# Minibinder design against a 2'-5' RNA ligase family protein

The target was a 2'-5' RNA ligase family protein from Chloroflexota.

Target sequence (possibly one domain of the protein): MQSVCSLLPSEYAERVVEARARLSGLPAIGAIYDPPFAHFTHQLAEEYDWEGLRQAPGAQAKREKPISVRTSGVLLFSGEELSLAVAVFRSQQLADFQARVWDVVSAHAQGTIVGFYQPEVWLPHVTVKRCGKDPKVFGEAMSLLAQNNAFDWSMTVDNIAVQHDPGKNSRTHYLRLHFPLAG

Starting binder sequence: MSKEKQLLKIMRKYVKEYFKQHDELQQKFEDRGGKVTDEQYDEFLKEEGPKRDKLDKAYNKDLQEVLNQ

The two are predicted to dock like this:
Amino acid sequence: MQSVCSLLPSEYAERVVEARARLSGLPAIGAIYDPPFAHFTHQLAEEYDWEGLRQAPGAQAKREKPISVRTSGVLLFSGEELSLAVAVFRSQQLADFQARVWDVVSAHAQGTIVGFYQPEVWLPHVTVKRCGKDPKVFGEAMSLLAQNNAFDWSMTVDNIAVQHDPGKNSRTHYLRLHFPLAG
Amino acid sequence: MSKEKQLLKIMRKYVKEYFKQHDELQQKFEDRGGKVTDEQYDEFLKEEGPKRDKLDKAYNKDLQEVLNQ
Repeated sequence: MQSVCSLLPSEYAERVVEARARLSGLPAIGAIYDPPFAHFTHQLAEEYDWEGLRQAPGAQAKREKPISVRTSGVLLFSGEELSLAVAVFRSQQLADFQARVWDVVSAHAQGTIVGFYQPEVWLPHVTVKRCGKDPKVFGEAMSLLAQNNAFDWSMTVDNIAVQHDPGKNSRTHYLRLHFPLAG
Repeated sequence: MSKEKQLLKIMRKYVKEYFKQHDELQQKFEDRGGKVTDEQYDEFLKEEGPKRDKLDKAYNKDLQEVLNQ
């Protein structure tokens, strides 16, 4: 899977890493892999046409100004696996930006595009920690998070990036592409 | 040092290493004027894939050693 995303400014990325380290102190979830980059995702797809994807978001980024992004609170994601995330406010400015990114990169998507990120239903978030499948451990993670967290942030987001998994035997997400918003 | 502080130190270290690997990959693109074919890009990934897998294994090993204390 490939994630077209924005990275958090370093100050707030550090706060996500601090929260992740705290939750990772629980042995049942500490070994669960999380991507190392604090980010929120605009689109998730199986694959892209990489020649096209290297060009189109780069051209867009040259026309886009950095964006004011607000966060507040924690989201719980349920399903096959449980996770905790920082809630990102879907302002009209952020929603419009995400829709523009979506349109640009959708032309280069190959295979499945994950419907969860479609602009009309987009719930922006920054994953702090994947918490596995055990609801009791998840309750412990929530308790730890509640003790010391003000995720009430105002940040300037200045990039479009792409995270890549290079192979079927690799679980490493790494940064493939990074475009500063220079508009 | 607490488990939390040890884990944080490890996570900070590996975030820096992941950014360093990205900067090296980005330099390969810049050395070719920022334009590569899909075949050239696949060649970069073949070189970067093993490096990233090694870094991921080292990261997971360091985390696991703290978690097993």

All structures and changes in binding described here were computed predictions, and none was measured.

## Variant 1: positions 19, 38 and 56

The starting design, the first incumbent, received F to E at position 19, D to E at position 38 and D to N at position 56. Predicted binding was weaker, and the substitutions were dropped.

In the incumbent, binder F19 on helix 1 lay against target L7, F37 and L175. On helix 2, binder D38 hydrogen-bonded to the backbone of target E51 near the like-charged target D49, and binder D56 hydrogen-bonded to target T172. The variant could not be placed reliably on the target. Putting a carboxylate into the hydrophobic patch was a plausible cost, but its effect was not isolated.

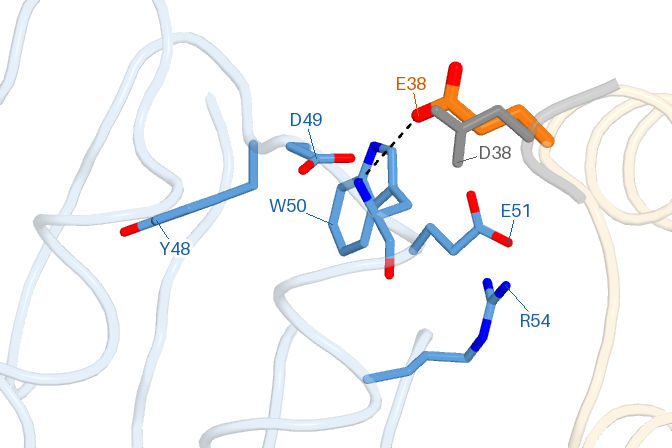
D to E at binder position 38, with the old side chain in gray, the new one in orange and target Y48, D49, W50, E51 and R54 in blue. The close-ups each come from a single predicted structure, whose polar contacts are dashed; some don't hold up in repeat predictions, and the text doesn't count them.

## Variant 2: positions 12, 38 and 56

This variant combined R to K at position 12, D to V at position 38 and D to N at position 56. The modelled interface deteriorated, so the starting design stayed.

Binder R12, on helix 1, had formed salt bridges with target E14 and E18. Lysine kept the charge but lacked the broad guanidinium group that suits bridging neighbouring carboxylates, while the other substitutions removed negative charge from helix 2. With no dependable model of the complex, the loss could not be assigned to any one of them.

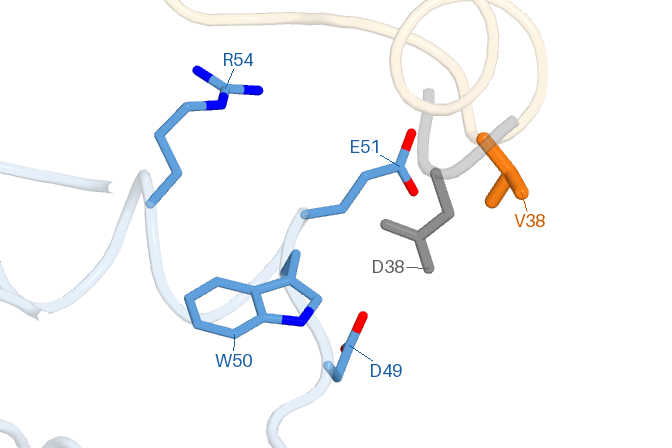
D to V at binder position 38, with target D49, W50, E51 and R54.

## Variant 3: position 7

L to F at position 7, on helix 1, was predicted to be damaging, and the incumbent was unchanged.

The leucine had touched target S24, and the larger ring also reached A21 and G25 on the same target helix. Elsewhere, binder Y59 gained contact with target Y33, while binder D38 lost its hydrogen bond to the backbone of target E51. The ring may have shifted the binder enough for that distant loss to outweigh the added contact.

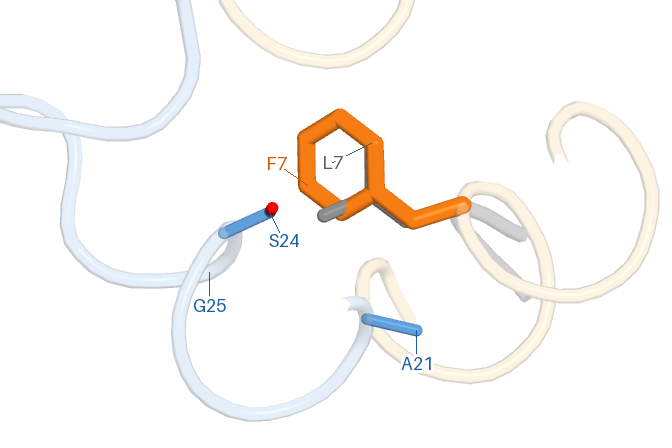
L to F at binder position 7, with target A21, S24 and G25.

## Variant 4: position 7

With L to Y at position 7, predicted binding was weaker than the incumbent's, and the variant was set aside.

Tyrosine, like phenylalanine, extended the contact from target S24 to A21 and G25. Nothing was lost elsewhere, so the contacts did not explain the result. In the starting design, neither aromatic ring turned wider coverage into an advantage.

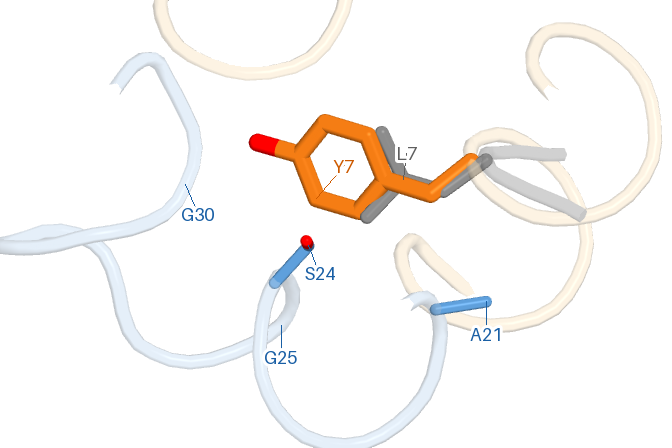
L to Y at binder position 7, with target A21, S24, G25 and G30.

## Variant 5: position 53

D to E at position 53, on helix 2, was predicted to be tolerated. It brought no clear gain and was not carried forward.

The aspartate had only grazed target S170 and T172. Glutamate, longer by a methylene and equal in charge, settled against T172. Binder Y59 also met target Y33, but binder F29 left target R54, and these changes may have roughly cancelled.

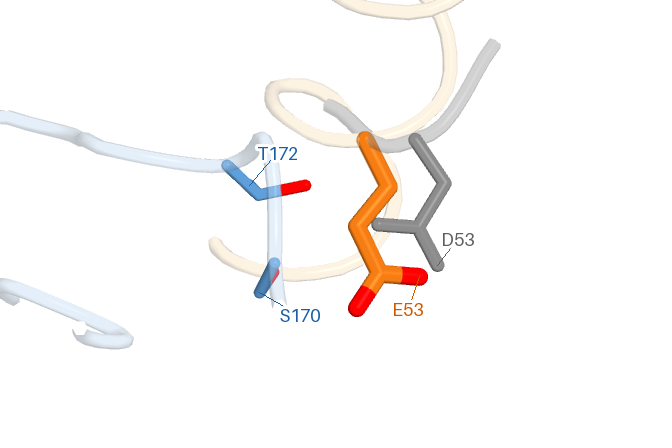
D to E at binder position 53, with target S170 and T172.

## Variant 6: position 11

The substitution was M to K at position 11, on helix 1. The modelled interface improved, and this variant became the incumbent.

Methionine had rested against target V17, R20 and A21. Lysine kept the contacts with R20 and A21 and added a salt bridge to D34 in a target loop. Its hydrocarbon stem could plausibly do much of methionine's job while its amine reached the carboxylate, apparently outweighing the nearby positive charge of target K129. Elsewhere, binder D38 gained contact with target E51, binder D56 gained a hydrogen bond to the backbone of target T172, and binder Y41 lost contact with target W50.

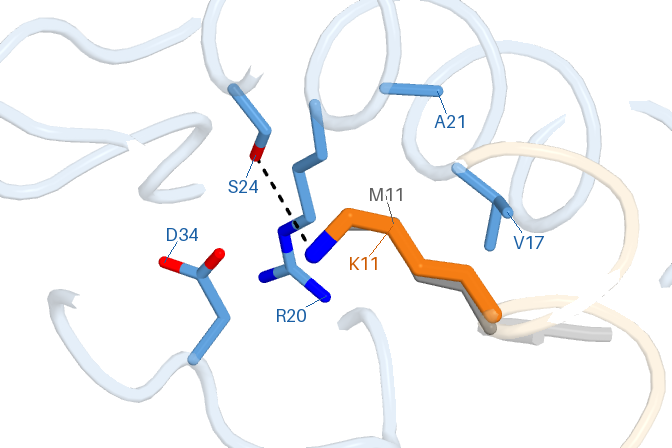
M to K at binder position 11, with target V17, R20, A21, S24 and D34.

## Variant 7: positions 4, 15 and 52

E to Q at position 4, V to Q at position 15 and R to K at position 52 were made together. Predicted binding was much weaker, and none was kept.

In the incumbent, binder E4 formed a salt bridge with target R22, binder V15 sat against target P36, and binder R52 lay on target Y174. The variant neutralized the glutamate, put a polar amide where valine had met the proline, and removed a flat guanidinium group well suited to aromatic neighbours. Any of these could have mattered, and no trustworthy bound arrangement emerged to distinguish them.

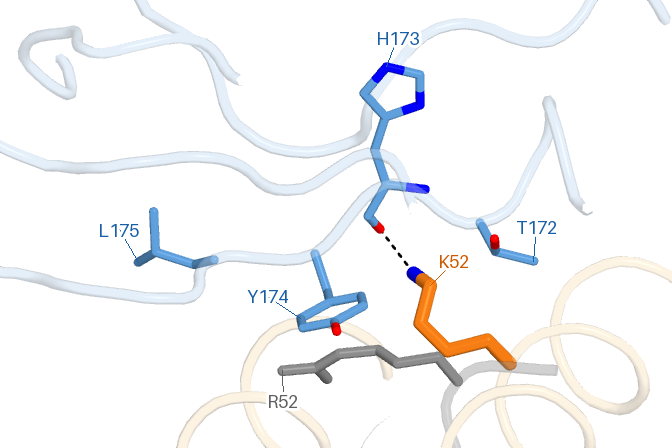
R to K at binder position 52, with target T172, H173, Y174 and L175.

## Variant 8: positions 4, 52 and 64

This variant carried E to R at position 4, R to L at position 52 and Q to V at position 64. The set was predicted to be severely damaging and was discarded.

The charge reversal would have set binder R4 against target R22, and leucine may have been too short to replace binder R52 on target Y174. Binder Q64, late in helix 2, had only brushed target A31. The variant's placement was uncertain, so these explanations remained inferences from the incumbent.

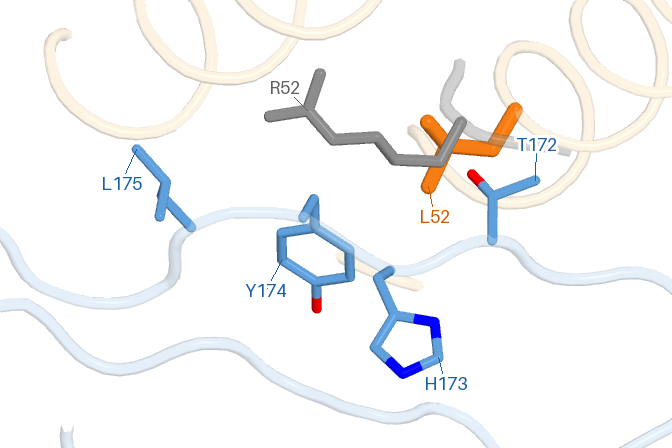
R to L at binder position 52, with target T172, H173, Y174 and L175.

## Variant 9: position 8

After L to A at position 8, the modelled interface deteriorated sharply. The incumbent kept its leucine.

Binder L8, on helix 1, had fitted against V17, E18 and A21 along one face of a target helix. A methyl group could hardly fill the same space, and the variant had no well-defined position on the target. This suggested that the leucine was a hydrophobic anchor.

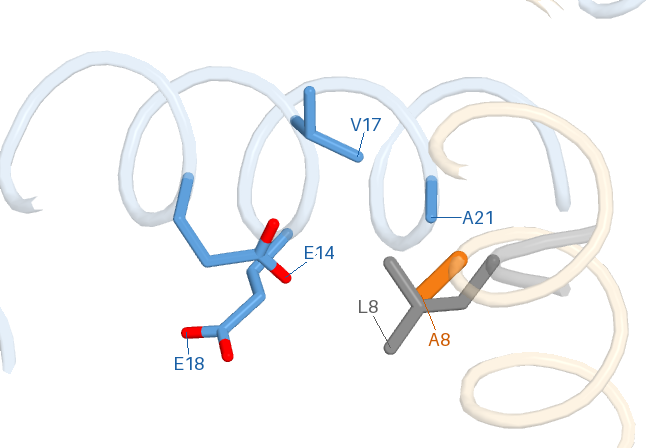
L to A at binder position 8, with target E14, V17, E18 and A21.

## Variant 10: position 11

K to Q at position 11 made predicted binding much weaker, and lysine was retained.

Glutamine, shorter and neutral, could not reproduce the salt bridge from binder K11 to target D34. Any relief from repulsion by target K129 apparently failed to compensate, although the complex was too uncertain to show what the glutamine did.

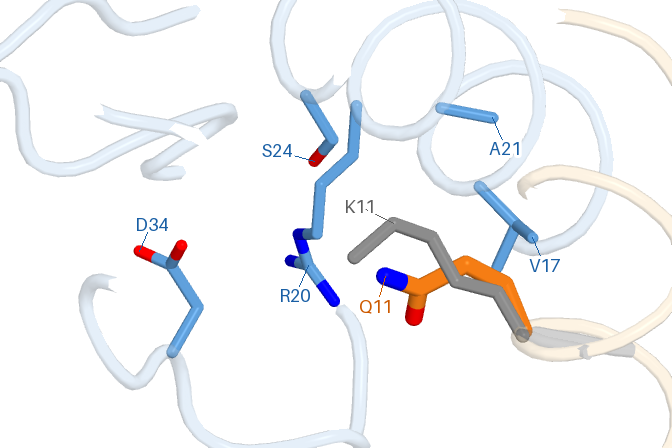
K to Q at binder position 11, with target V17, R20, A21, S24 and D34.

## Variant 11: position 11

K to R at position 11 was predicted to be highly damaging, leaving the incumbent in place.

Arginine preserved the positive charge, yet no reliable complex was obtained. Its bulkier head may have fitted poorly near target R20, D34 and K129. Taken with methionine and glutamine, this suggested that the site favored a slender, flexible chain, ideally one ending in a compact positive group.

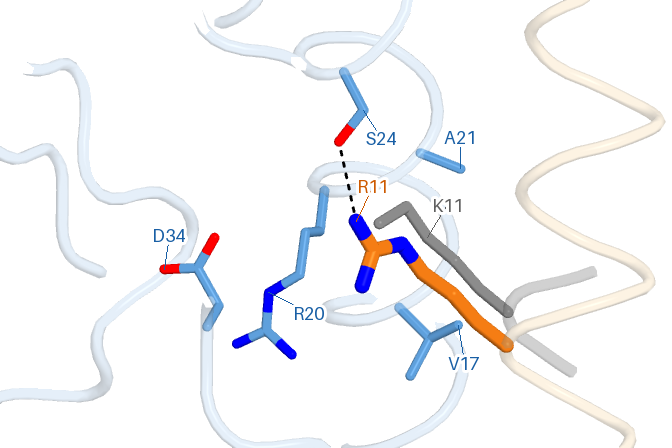
K to R at binder position 11, with target V17, R20, A21, S24 and D34.

## Variant 12: position 63

With L to Y at position 63, on helix 2, the modelled interface deteriorated greatly, and the substitution was dropped.

The leucine had made only glancing contact with target G30, and the tyrosine variant could not be positioned with any certainty. The larger ring might have crowded that target loop or disturbed the binder's own helices, but the old contact alone did not account for so large a loss.

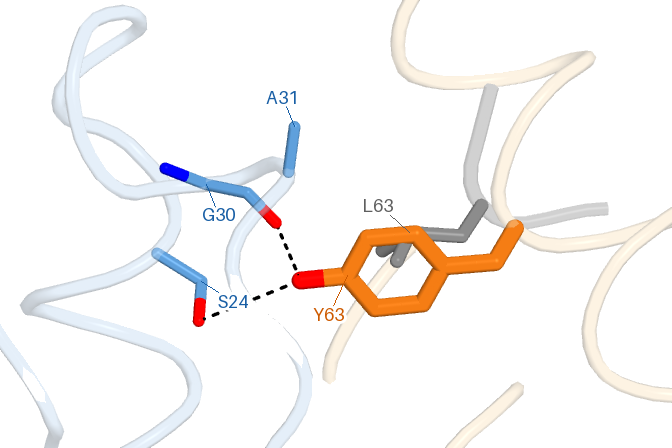
L to Y at binder position 63, with target S24, G30 and A31.

## Variant 13: position 7

L to F at position 7 was made again, now alongside binder K11. Predicted binding was stronger, and the variant became the incumbent.

Here the leucine had touched target A21 and S24, and phenylalanine added G25, whose lack of a side chain could leave room for a ring. Binder Y14 gained contact with target P36, and binder Y18 gained hydrogen bonds to the backbone of target H173 and L175. Binder R12, F19 and D38 lost close packing with target E14, L7 and E51, respectively.

The ring met the same residues as in variant 3, which differed only at position 11. The lysine may therefore have seated helix 1 in a way that let the ring help.

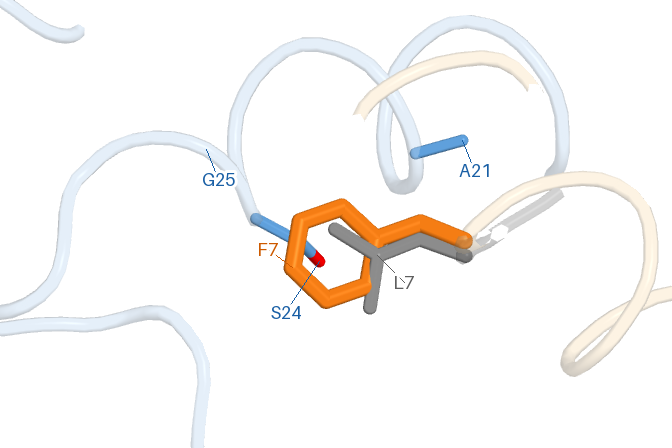
L to F at binder position 7, with target A21, S24 and G25.

## Variant 14: positions 36, 49 and 65

V to L at position 36, G to N at position 49 and E to A at position 65 left predicted binding about the same. The incumbent stayed.

In the binder's loop, V36 had skimmed target R54, and leucine came only marginally into contact with target E51 and R54. On helix 2, binder G49 had just reached target Y174, whereas asparagine found no steady partner. Neither residue at position 65 engaged the target consistently. Gains elsewhere, including binder F29 against target R54, appeared to offset losses such as the hydrogen bond from binder K11 to target S24.

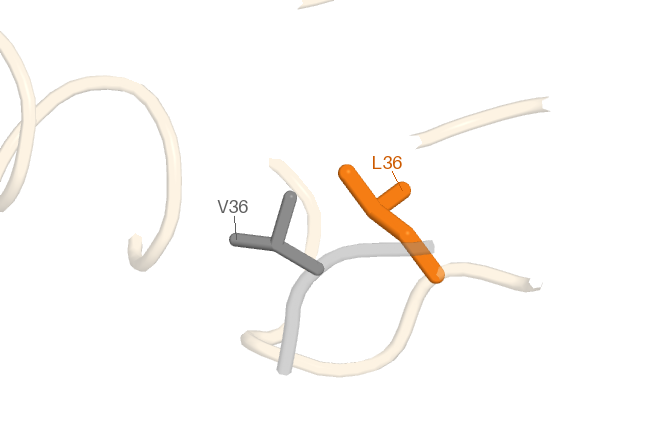
V to L at binder position 36, with no target residue near enough to be drawn.

## Variant 15: position 12

R to A at position 12 was predicted to be very damaging and was not adopted.

Alanine could not form the salt bridges that binder R12 had made with target E14 and E18, and the variant lacked a credible binding mode. This single substitution supported an important role for the arginine. It also fitted variant 2, though lysine was never tested alone here.

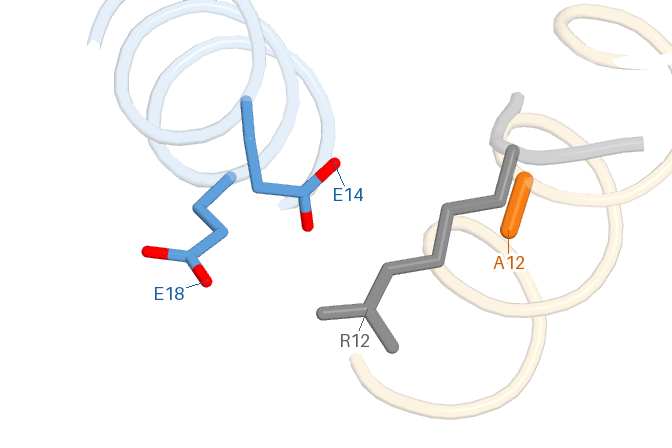
R to A at binder position 12, with the variant overlaid on the incumbent's pose beside target E14 and E18.

## Variant 16: position 56

D to N at position 56, on its own, was predicted to be tolerated, without displacing the incumbent.

Aspartate had touched and hydrogen-bonded to target T172. Asparagine, whose amide can donate hydrogen bonds as well as accept them, bonded instead to the backbone of target R171. Binder Y14 gained contact with target Y33, and binder Y18 lost its bond to the backbone of target L175. One attachment to the target loop seemed to stand in for another.

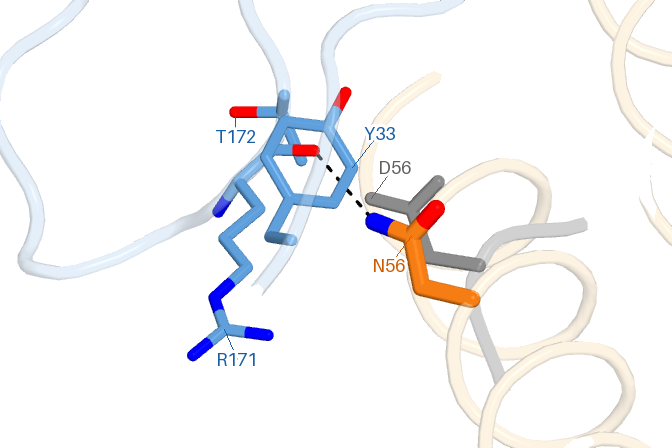
D to N at binder position 56, with target Y33, R171 and T172.

## Variant 17: positions 22, 49 and 67

This variant combined H to Q at position 22, G to N at position 49 and L to I at position 67. The set was predicted to be advantageous, and all three passed into the new incumbent.

On helix 1, binder H22 had leaned on target L175. Glutamine also reached target F37 and Y174 and hydrogen-bonded to the L175 backbone. Binder N49 replaced glycine's faint contact with hydrogen bonds to target Y174 and lay against target R171. Binder I67 covered target G30 and A31, as leucine had. Binder E48 gained contact with target Y174, while binder Y18 and F19 lost interactions with target L175.

The amides plausibly suited the polar groups along this target strand. No single substitution could be credited, however, and N49 had made no steady contact in variant 14.

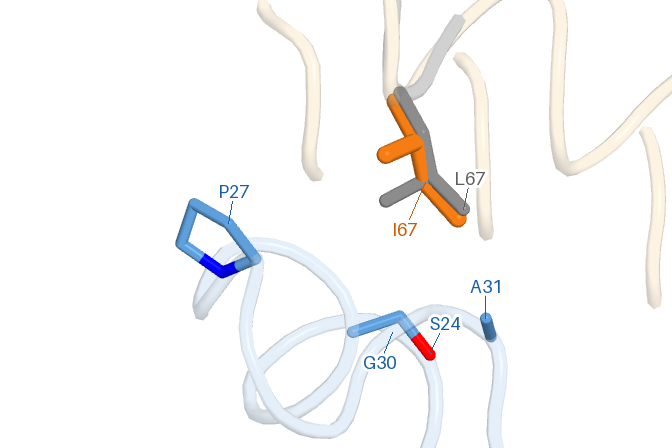
L to I at binder position 67, with target S24, P27, G30 and A31.

## Variant 18: position 56

D to N at position 56 was repeated in the new incumbent. Predicted binding was much weaker, and aspartate was retained.

Binder D56 had hydrogen-bonded to both the side chain and the backbone of target T172. Asparagine scarcely reached that residue, and the bond to target R171 seen in variant 16 did not appear. The missing replacement may explain why a previously tolerated substitution became costly.

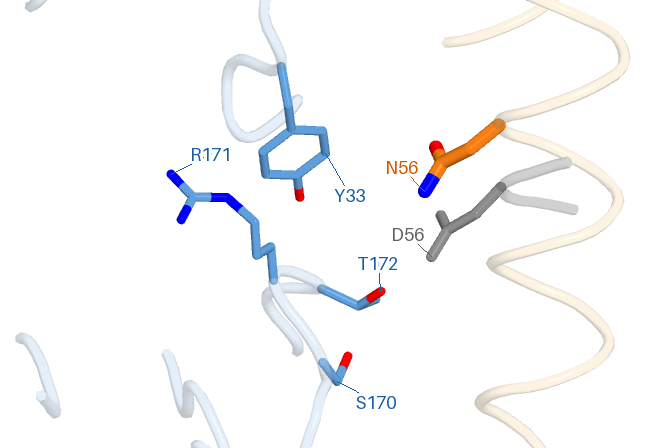
D to N at binder position 56, with target Y33, S170, R171 and T172.

## The final design

Variant 17 was the best design overall, with much stronger predicted binding than the start. It carried L to F at position 7, M to K at position 11, H to Q at position 22, G to N at position 49 and L to I at position 67.

Final binder sequence: MSKEKQFLKIKRKYVKEYFKQQDELQQKFEDRGGKVTDEQYDEFLKEENPKRDKLDKAYNKDLQEVINQ

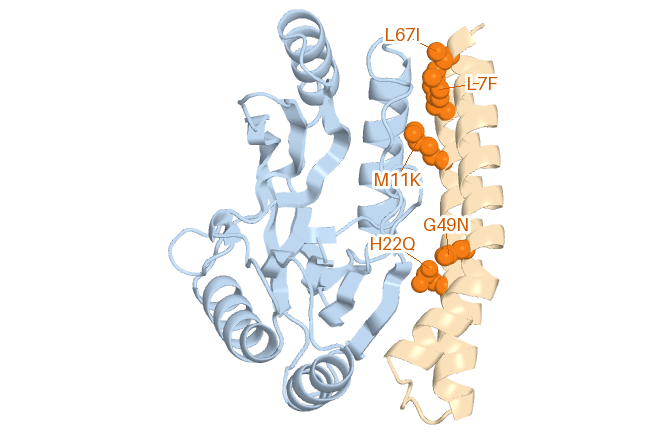
The whole final complex, with the target in pale blue, the binder in pale orange and the side chains that differ from the start as orange spheres.

## What the predictions favored

On binder helix 1, the predictions favored hydrophobic contact flanked by complementary charges. Single substitutions supported leucine at position 8 against target V17, E18 and A21, lysine at 11 paired with target D34, and arginine at 12 paired with target E14 and E18. Phenylalanine at 7 helped only once K11 was present. With less direct support, the final model also used binder E4 against target R22, and binder V15, Y18 and F19 over target P36 and F37.

Along target R171 to L175, the predictions favored hydrogen-bonding side chains, often directed at the backbone. Aspartate at binder position 56 had the clearest support in the final design. Glutamine at 22, asparagine at 49 and arginine at 52 also engaged this stretch, but were only tested in combinations.

The predictions argued against trimming binder positions 8 or 12 to alanine, placing glutamine or arginine at 11, or introducing tyrosine at 63. Combinations that removed the acid at 4 or made 15 or 19 polar also fared badly. Outcomes at positions 7 and 56 depended on the rest of the binder, so a substitution was worth reassessing whenever the incumbent changed.